The starting design was a 122-residue nanobody set against a bacterial blue (type 1) copper domain-containing protein, with CDR1 and CDR2 resting on the target's loops and CDR3 running alongside one of its strands. All structures and shifts in binding described here were computed, and none was checked by experiment.

Target sequence: MLNRFRAVFVFLVFCGGSLIAAEHEVGQKNKGFTVESLKIKVGDVVSFPNYDTFYHNVYSLSPTKIFDLGSYSQGKTQKVKFEKPGKITVQCAIHPEMKMTIDVQ

Starting nanobody: ELQLVESGGGLVQAGGSLTVSCAASGRTSSINAMAWSRQAPGKERELVAGINSYGITYYADTVKGRFTISRDNAKNTLYLQMNSLKPEDTAMYYCAASALGPGGETTSELYWGQGTQVTVSG

Predicted structure:
Amino acid sequence: MLNRFRAVFVFLVFCGGSLIAAEHEVGQKNKGFTVESLKIKVGDVVSFPNYDTFYHNVYSLSPTKIFDLGSYSQGKTQKVKFEKPGKITVQCAIHPEMKMTIDVQ
Amino acid sequence: ELQLVESGGGLVQAGGSLTVSCAASGRTSSINAMAWSRQAPGKERELVAGINSYGITYYADTVKGRFTISRDNAKNTLYLQMNSLKPEDTAMYYCAASALGPGGETTSELYWGQGTQVTVSG
């Protein structure tokens, strides 16, 4: 028998809430991130605009998400999509005291 | 277009050493960070070591003190020197690179090689 259909979909229509990915901003200003900690959902995007007049870098070597956005000048923005749950420490390699945490749920 | 090719894997006795390499080609100027991950049979892939464009490194606790990651930017090559190898280091070792597209707002992406097998006997 090909109970082929029945099962397939009743469930996958699990219209469990919205799965629309959101975009969040974490700015870089006064040698700091504008947000110290941020909770986001799997699939969300975070942008990291540089509001200072000097260069910034944004990187993570956390197991959950590894990235390095390079260095960029005032007015530029780089983005990261987060695809796995877990905690990430985000830092600037140019200004070692700059840190923030993203918790992907 | 960005391509990563690992080499240097093989069979080694416990306590021995081995260096694996990863040659990057194509859009190599867009690479900002590189890493080694490994996957043993029946297990999830795990991050072993990483290095960013500023030379800042990460090591998993299980390899810290035994493994050294390094990068030759002129040759676009990533290395992992593995010393004091143990049977539990047996895995397929994958090279990864984090890269950005040209200019503007771009999403950082991870690119993977095909892997090189390291087998530690003993």

Residues are numbered sequentially along each chain, not by an antibody scheme. The binder's Asn32, Asn52 and Ser53 gathered around target Asp68, with Asn32 and Ser53 hydrogen bonding to it. Binder Tyr54 lay against target Asn57, Ala93 and Ile94, while binder Leu47, Ile56 and Tyr58 covered a largely nonpolar patch including target Tyr59, Leu61, Pro63 and Ile66. In CDR3, Thr106 and Ser108 paired backbone to backbone with target Lys79.

The first design put leucine in place of the binder's Thr107, which appeared in the prediction to improve binding. Threonine had only grazed target Lys79, whereas leucine settled against Val45, Lys79, Val80 and Lys81. Valines and the hydrocarbon stems of lysines plausibly suited a larger nonpolar partner. Elsewhere, binder Asn52 reached target Tyr59 and Leu61, and binder Ser98 gained a hydrogen bond to the backbone of target Asp68. This design became the running best.

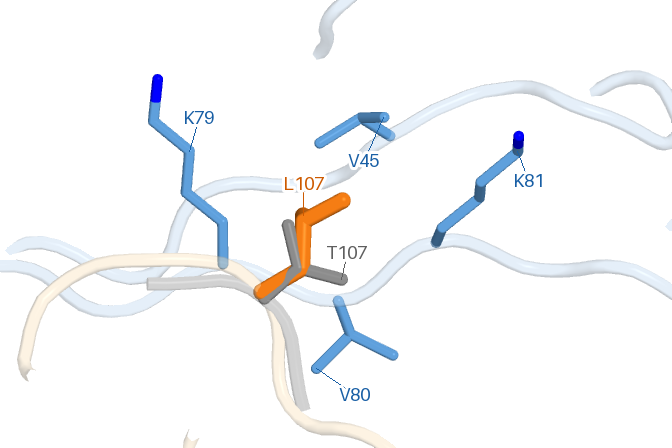
Leucine in place of Thr107 beside target Val45, Lys79, Val80 and Lys81, with the old side chain gray, the new one orange and target residues blue. The close-ups each come from a single predicted structure, whose polar contacts are dashed; the text follows the consensus of the predictions, so the two can differ.

Computationally, the binder carrying tryptophan in place of Ser98 in CDR3 bound less well than the running best. Serine had touched target Phe67 and hydrogen bonded to the Asp68 backbone. Tryptophan instead lay against target Ile66 and bonded to its backbone, an exchange that apparently did not repay what was lost.

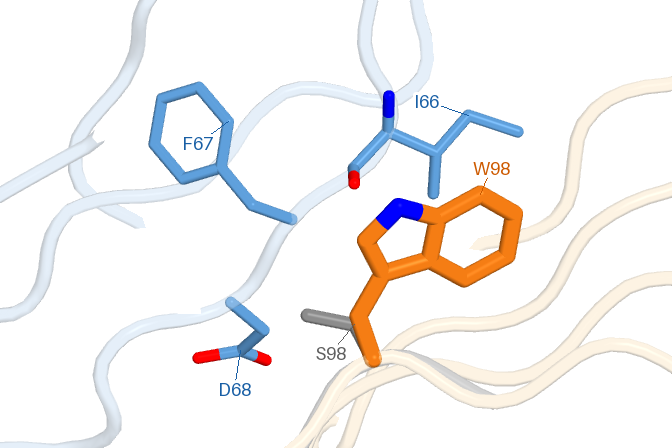
Tryptophan in place of Ser98, with target Ile66, Phe67 and Asp68.

Tyrosine in place of Ser53 in CDR2 was predicted to render the binder far less potent at binding. In the running best, serine hydrogen bonded to target Asp68 through both backbone and side chain. Tyrosine made no lasting contact, and binder Asn52 came away from target Leu61. The ring probably could not fit where the short hydroxyl had sat.

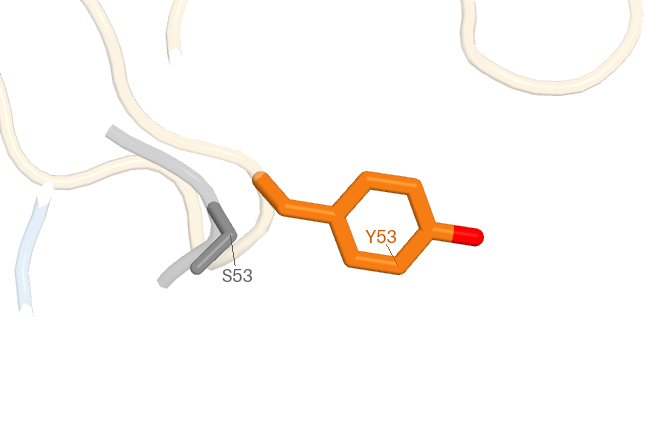
Tyrosine in place of Ser53, with the old binder laid onto the new pose and no target residue near enough to draw.

Within CDR1, aspartate in place of Asn32 sharply decreased the predicted affinity. It still touched target Asp68 but lacked asparagine's hydrogen bond to that backbone, and binder Ser98 lost its hold on target Phe67 and Asp68. Replacing a hydrogen bond donor with a negative charge beside another aspartate was the likely cost.

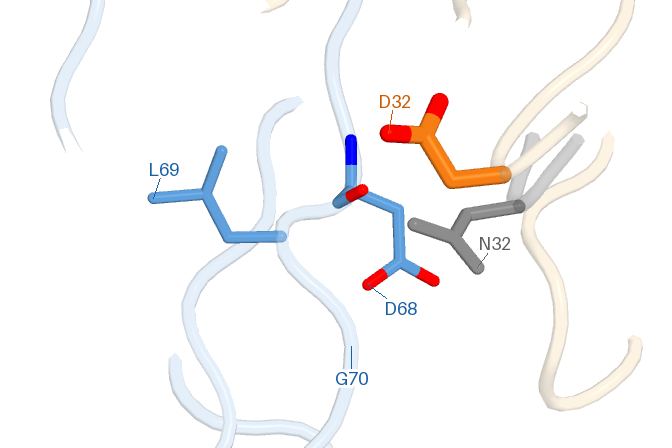
Aspartate in place of Asn32, with target Asp68, Leu69 and Gly70.

Arginine in place of the binder's Leu107 appeared to impair modelled binding. Leucine had spanned target Val45, Lys79, Val80 and Lys81, but arginine kept only Lys81 and brought a like charge close to it. Binder Asn52 also traded target Tyr59 and Leu61 for a hydrogen bond to Asp68. Repulsion may have compounded the lost packing, and leucine stayed.

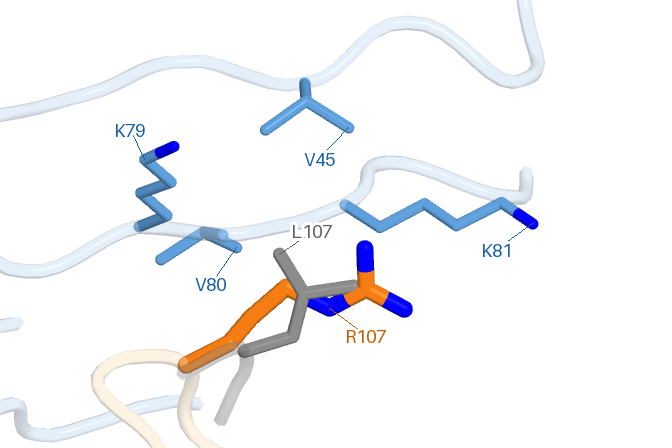
Arginine in place of Leu107, with target Val45, Lys79, Val80 and Lys81.

By computation, the design with lysine in place of Tyr58 in CDR2 bound favorably compared with the running best. Tyrosine had rested on target Leu61 and Pro63, while lysine touched Leu61 alone and formed no salt bridge. The contacts did not explain the gain. Lys58 was carried forward alongside Leu107.

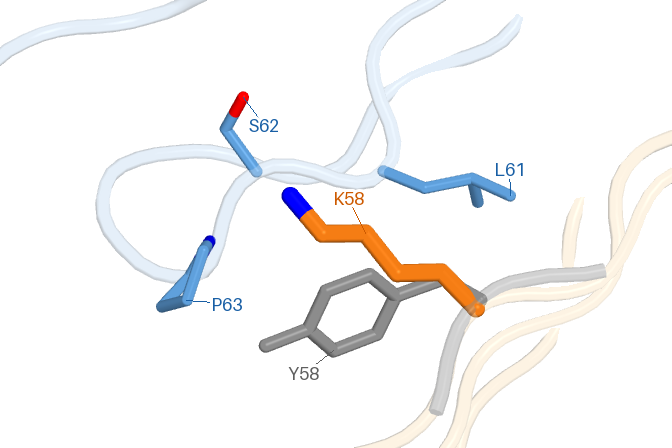
Lysine in place of Tyr58, with target Leu61, Ser62 and Pro63.

Aspartate in place of Tyr54 in CDR2 was expected to leave the binder much weaker than the running best. Of the ring's target partners, Asn57, Ala93 and Ile94, only Ala93 remained, and the new carboxylate sat near target Asp68. Contacts shifted farther off too, with binder Ser98 moving its hydrogen bond from target Asp68 to Ile66, and binder Ser108 from target Lys79 to Lys65. Both lost packing and charge repulsion probably contributed.

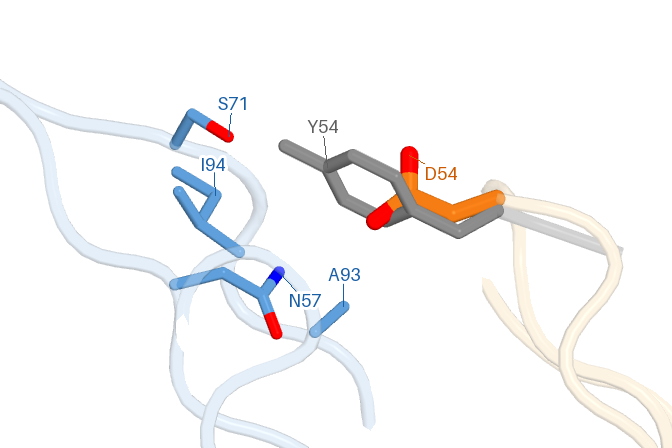
Aspartate in place of Tyr54, with target Asn57, Ser71, Ala93 and Ile94.

In the same loop, tyrosine in place of Asn52 greatly lowered the computed affinity. It kept asparagine's contacts with target Tyr59 and Leu61 and added Asp68. However, binder Tyr54 left target Asn57 and Ala93 and hydrogen bonded to Ser71, suggesting that the added bulk had pushed a useful neighbor off its seat.

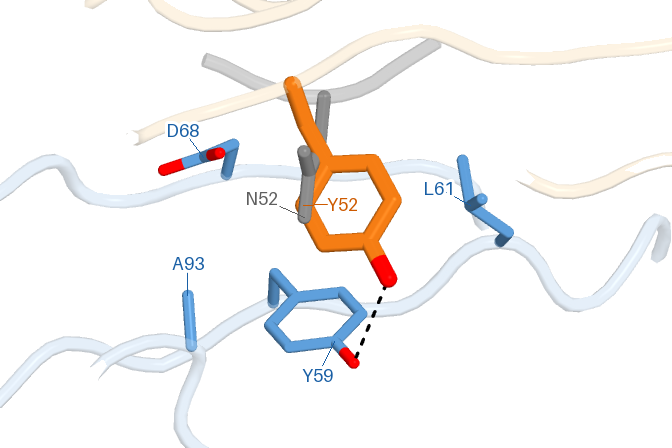
Tyrosine in place of Asn52, with target Tyr59, Leu61, Asp68 and Ala93.

Serine in place of Gly50 in CDR2 appeared to impair predicted binding severely. Glycine had scarcely reached target Leu61, and serine pressed against it, while binder Ser98 lost its bond to the target's Asp68 backbone. These small differences hardly accounted for so large a loss, though the position may have had no room for a side chain.

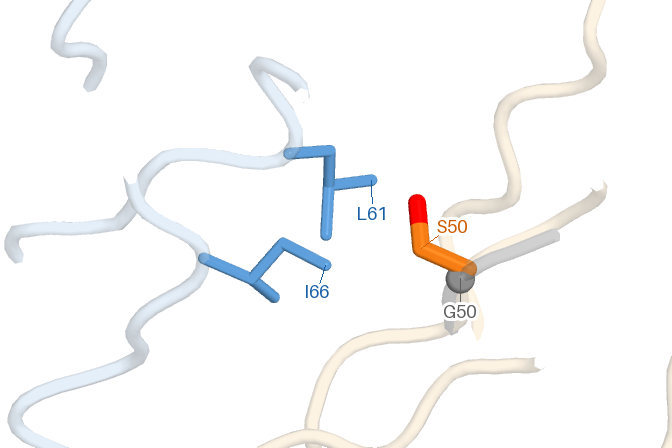
Serine in place of Gly50, with target Leu61 and Ile66.

In the calculations, the binder with histidine in place of Thr106 in CDR3 bound comparably to the running best. The backbone pairing with target Lys79 survived, and histidine added a contact with target Gln78. A residue working through its backbone could reasonably be indifferent to such a swap. Threonine was retained.

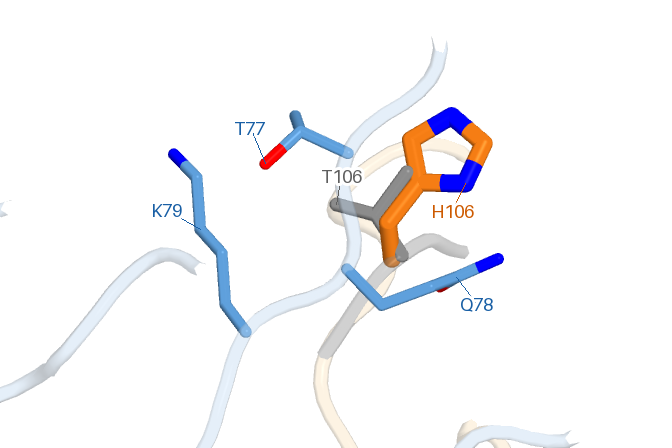
Histidine in place of Thr106, with target Thr77, Gln78 and Lys79.

Arginine in place of the binder's Ser53 was predicted to make binding far weaker. Although a positive charge might seem a natural partner for target Asp68, the modelling could not place this design with confidence. Nothing could therefore be said about what, if anything, replaced serine's hydrogen bonds.

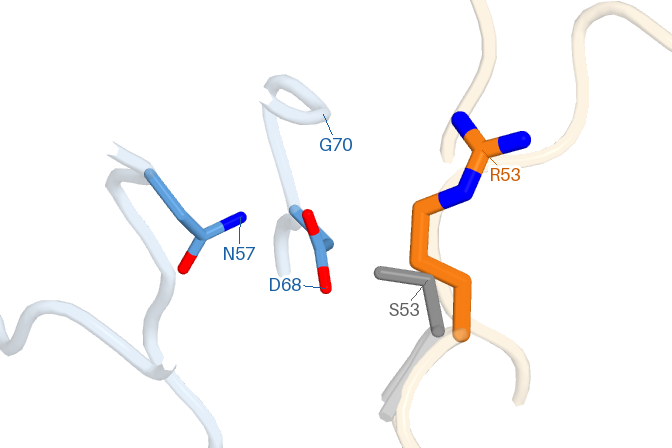
Arginine in place of Ser53, with target Asn57, Asp68 and Gly70.

Within CDR3, tyrosine in place of Ser108 decreased the modelled affinity. Serine's backbone pairing with target Lys79 gave way to contact with target Leu69 and a hydrogen bond to its backbone, and binder Ser98 lost its bond to target Asp68. Accommodating the ring seemed to draw this residue away from the strand.

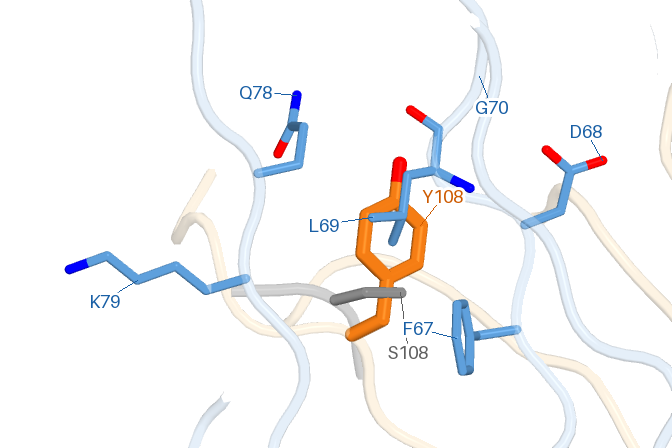
Tyrosine in place of Ser108, with target residues including Asp68, Leu69 and Lys79.

Histidine in place of the binder's Ser53 appeared, as computed, to impair binding greatly. The backbone hydrogen bond to target Asp68 persisted, but the side-chain bond disappeared, as did the bond from binder Ser98. Histidine can donate a hydrogen bond, so its size and geometry were the likelier obstacles.

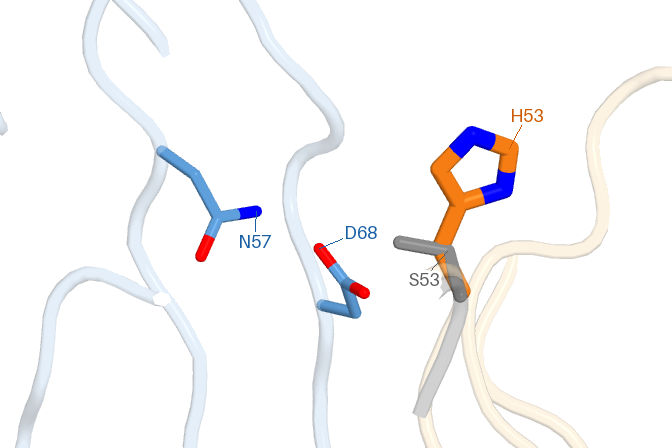
Histidine in place of Ser53, with target Asn57 and Asp68.

Computationally, the binder carrying lysine in place of Asn32 bound better than the running best. Lysine gave up the hydrogen bond to the target's Asp68 backbone and lay against Asp68 and Gly70. Binder Leu100 gained contact with target Leu69, while binder Ser98 let go of target Phe67 and Asp68. Given the opposite result with aspartate, a positive charge near Asp68 plausibly helped, although no salt bridge was seen. Lys32 joined Lys58 and Leu107 in the running best.

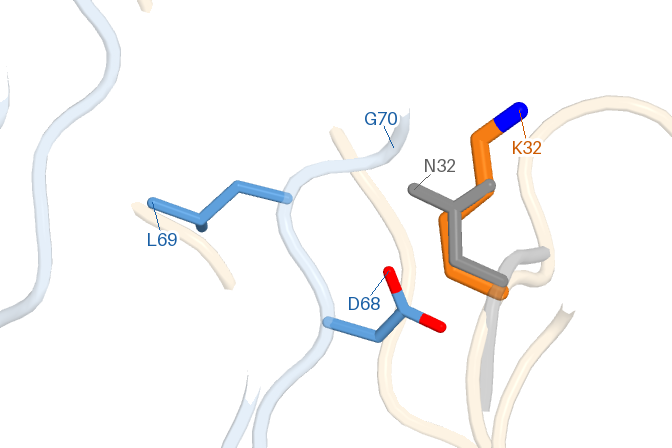
Lysine in place of Asn32, with target Asp68, Leu69 and Gly70.

Glycine in place of Tyr54 was predicted to render the binder much less potent at binding. The contacts with target Asn57, Ala93 and Ile94 all vanished, with nothing steady replacing them. Since no charge was introduced, this pointed to the value of the ring itself, though glycine may also have loosened the loop.

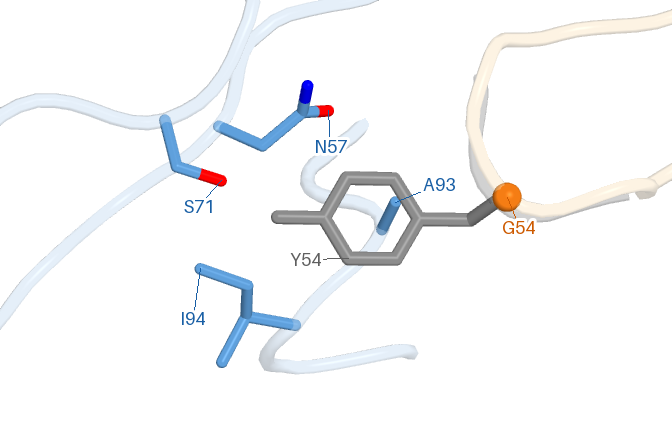
Glycine in place of Tyr54, with target Asn57, Ser71, Ala93 and Ile94.

Within the binder, threonine in place of Tyr54 cut the expected affinity steeply. It touched target Ala93 but neither Asn57 nor Ile94, and a contact gained between binder Asn52 and target Leu61 did not compensate. A short side chain with a hydroxyl evidently lacked the reach of tyrosine.

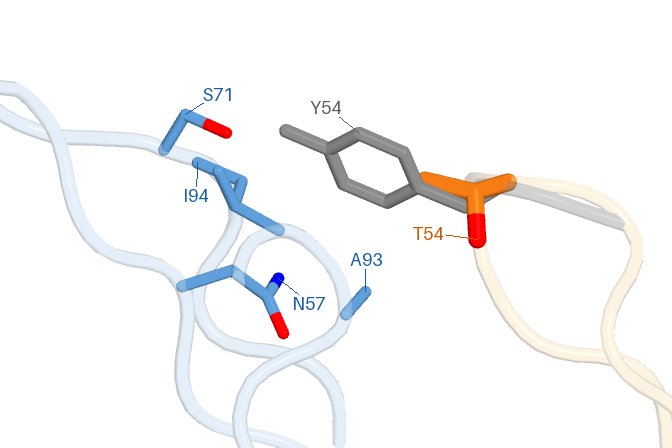
Threonine in place of Tyr54, with target Asn57, Ser71, Ala93 and Ile94.

Glutamine in place of the binder's Leu107 appeared to have little effect on predicted binding. Yet it made no stable contact where leucine had met target Lys79, Val80 and Lys81. Binder Ser108 also lost its pairing with target Lys79, and binder Glu109 approached the like-charged target Glu83. The contacts left this tolerance unexplained, and it cautioned against treating leucine's packing as essential. Leucine was kept.

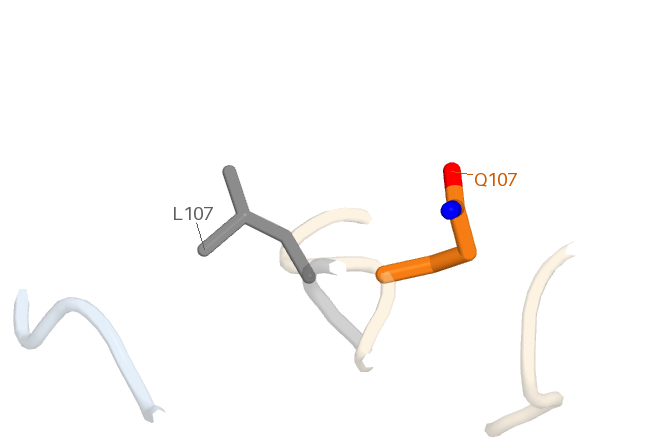
Glutamine in place of Leu107, with the old binder laid onto the new pose and no target residue near enough to draw.

Tyrosine in place of Ser53, now in a binder carrying Lys32 and Lys58 as well as Leu107, gave computed binding far poorer than the running best. This time the backbone bond to target Asp68 held, and binder Ser98 regained target Phe67, but serine's side-chain bond was again missing. The added lysines had apparently made the position no more accepting of a ring.

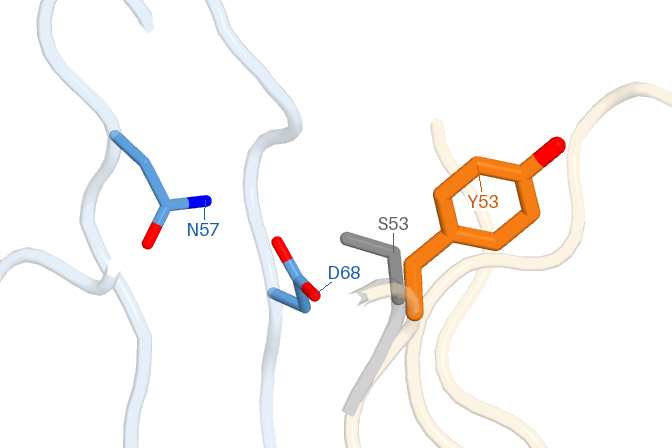
Tyrosine in place of Ser53, with target Asn57 and Asp68.

The best design overall carried lysine in place of Asn32, lysine in place of Tyr58 and leucine in place of Thr107. It was predicted to bind far better than the starting design, and its interface was modelled with confidence.

Final nanobody: ELQLVESGGGLVQAGGSLTVSCAASGRTSSIKAMAWSRQAPGKERELVAGINSYGITKYADTVKGRFTISRDNAKNTLYLQMNSLKPEDTAMYYCAASALGPGGETLSELYWGQGTQVTVSG

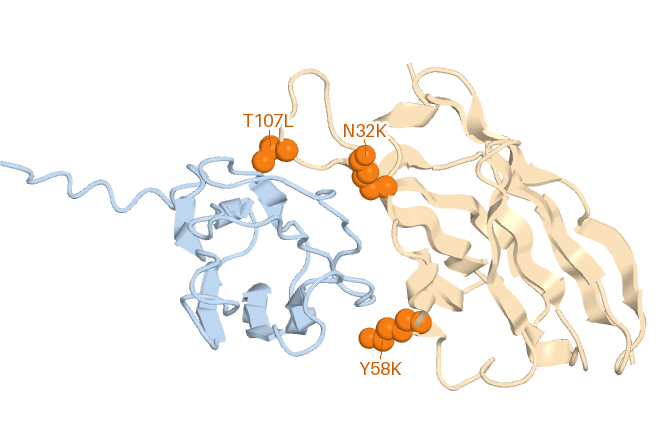
The whole final complex, with the target pale blue, the binder pale orange and the side chains that differ from the start as orange spheres.

The predictions favored a binder anchored through CDR2, with a small hydroxyl at position 53 bonding to target Asp68 and an aromatic ring at position 54 covering target Asn57, Ala93 and Ile94. Every replacement tried for Ser53 or Tyr54 carried a large predicted cost. Around them, binder Leu47, Asn52, Ile56 and Lys58 covered the patch formed by target Tyr59, Leu61, Pro63 and Ile66, with lysine preferred to tyrosine at 58 for no evident reason. Lysine was also favored at binder position 32, probably for its charge near target Asp68. Along the target's Lys79 strand, the models supported serine at binder position 108 and leucine at 107, although glutamine was tolerated there, as was histidine at 106.

The predictions disfavored acidic side chains near target Asp68, arginine near target Lys81, and added bulk at binder positions 50, 52, 53, 98 and 108. Several of those larger side chains made new contacts while existing ones were lost, so a change against this target is best judged by what happens to its neighbors as well as by what it touches.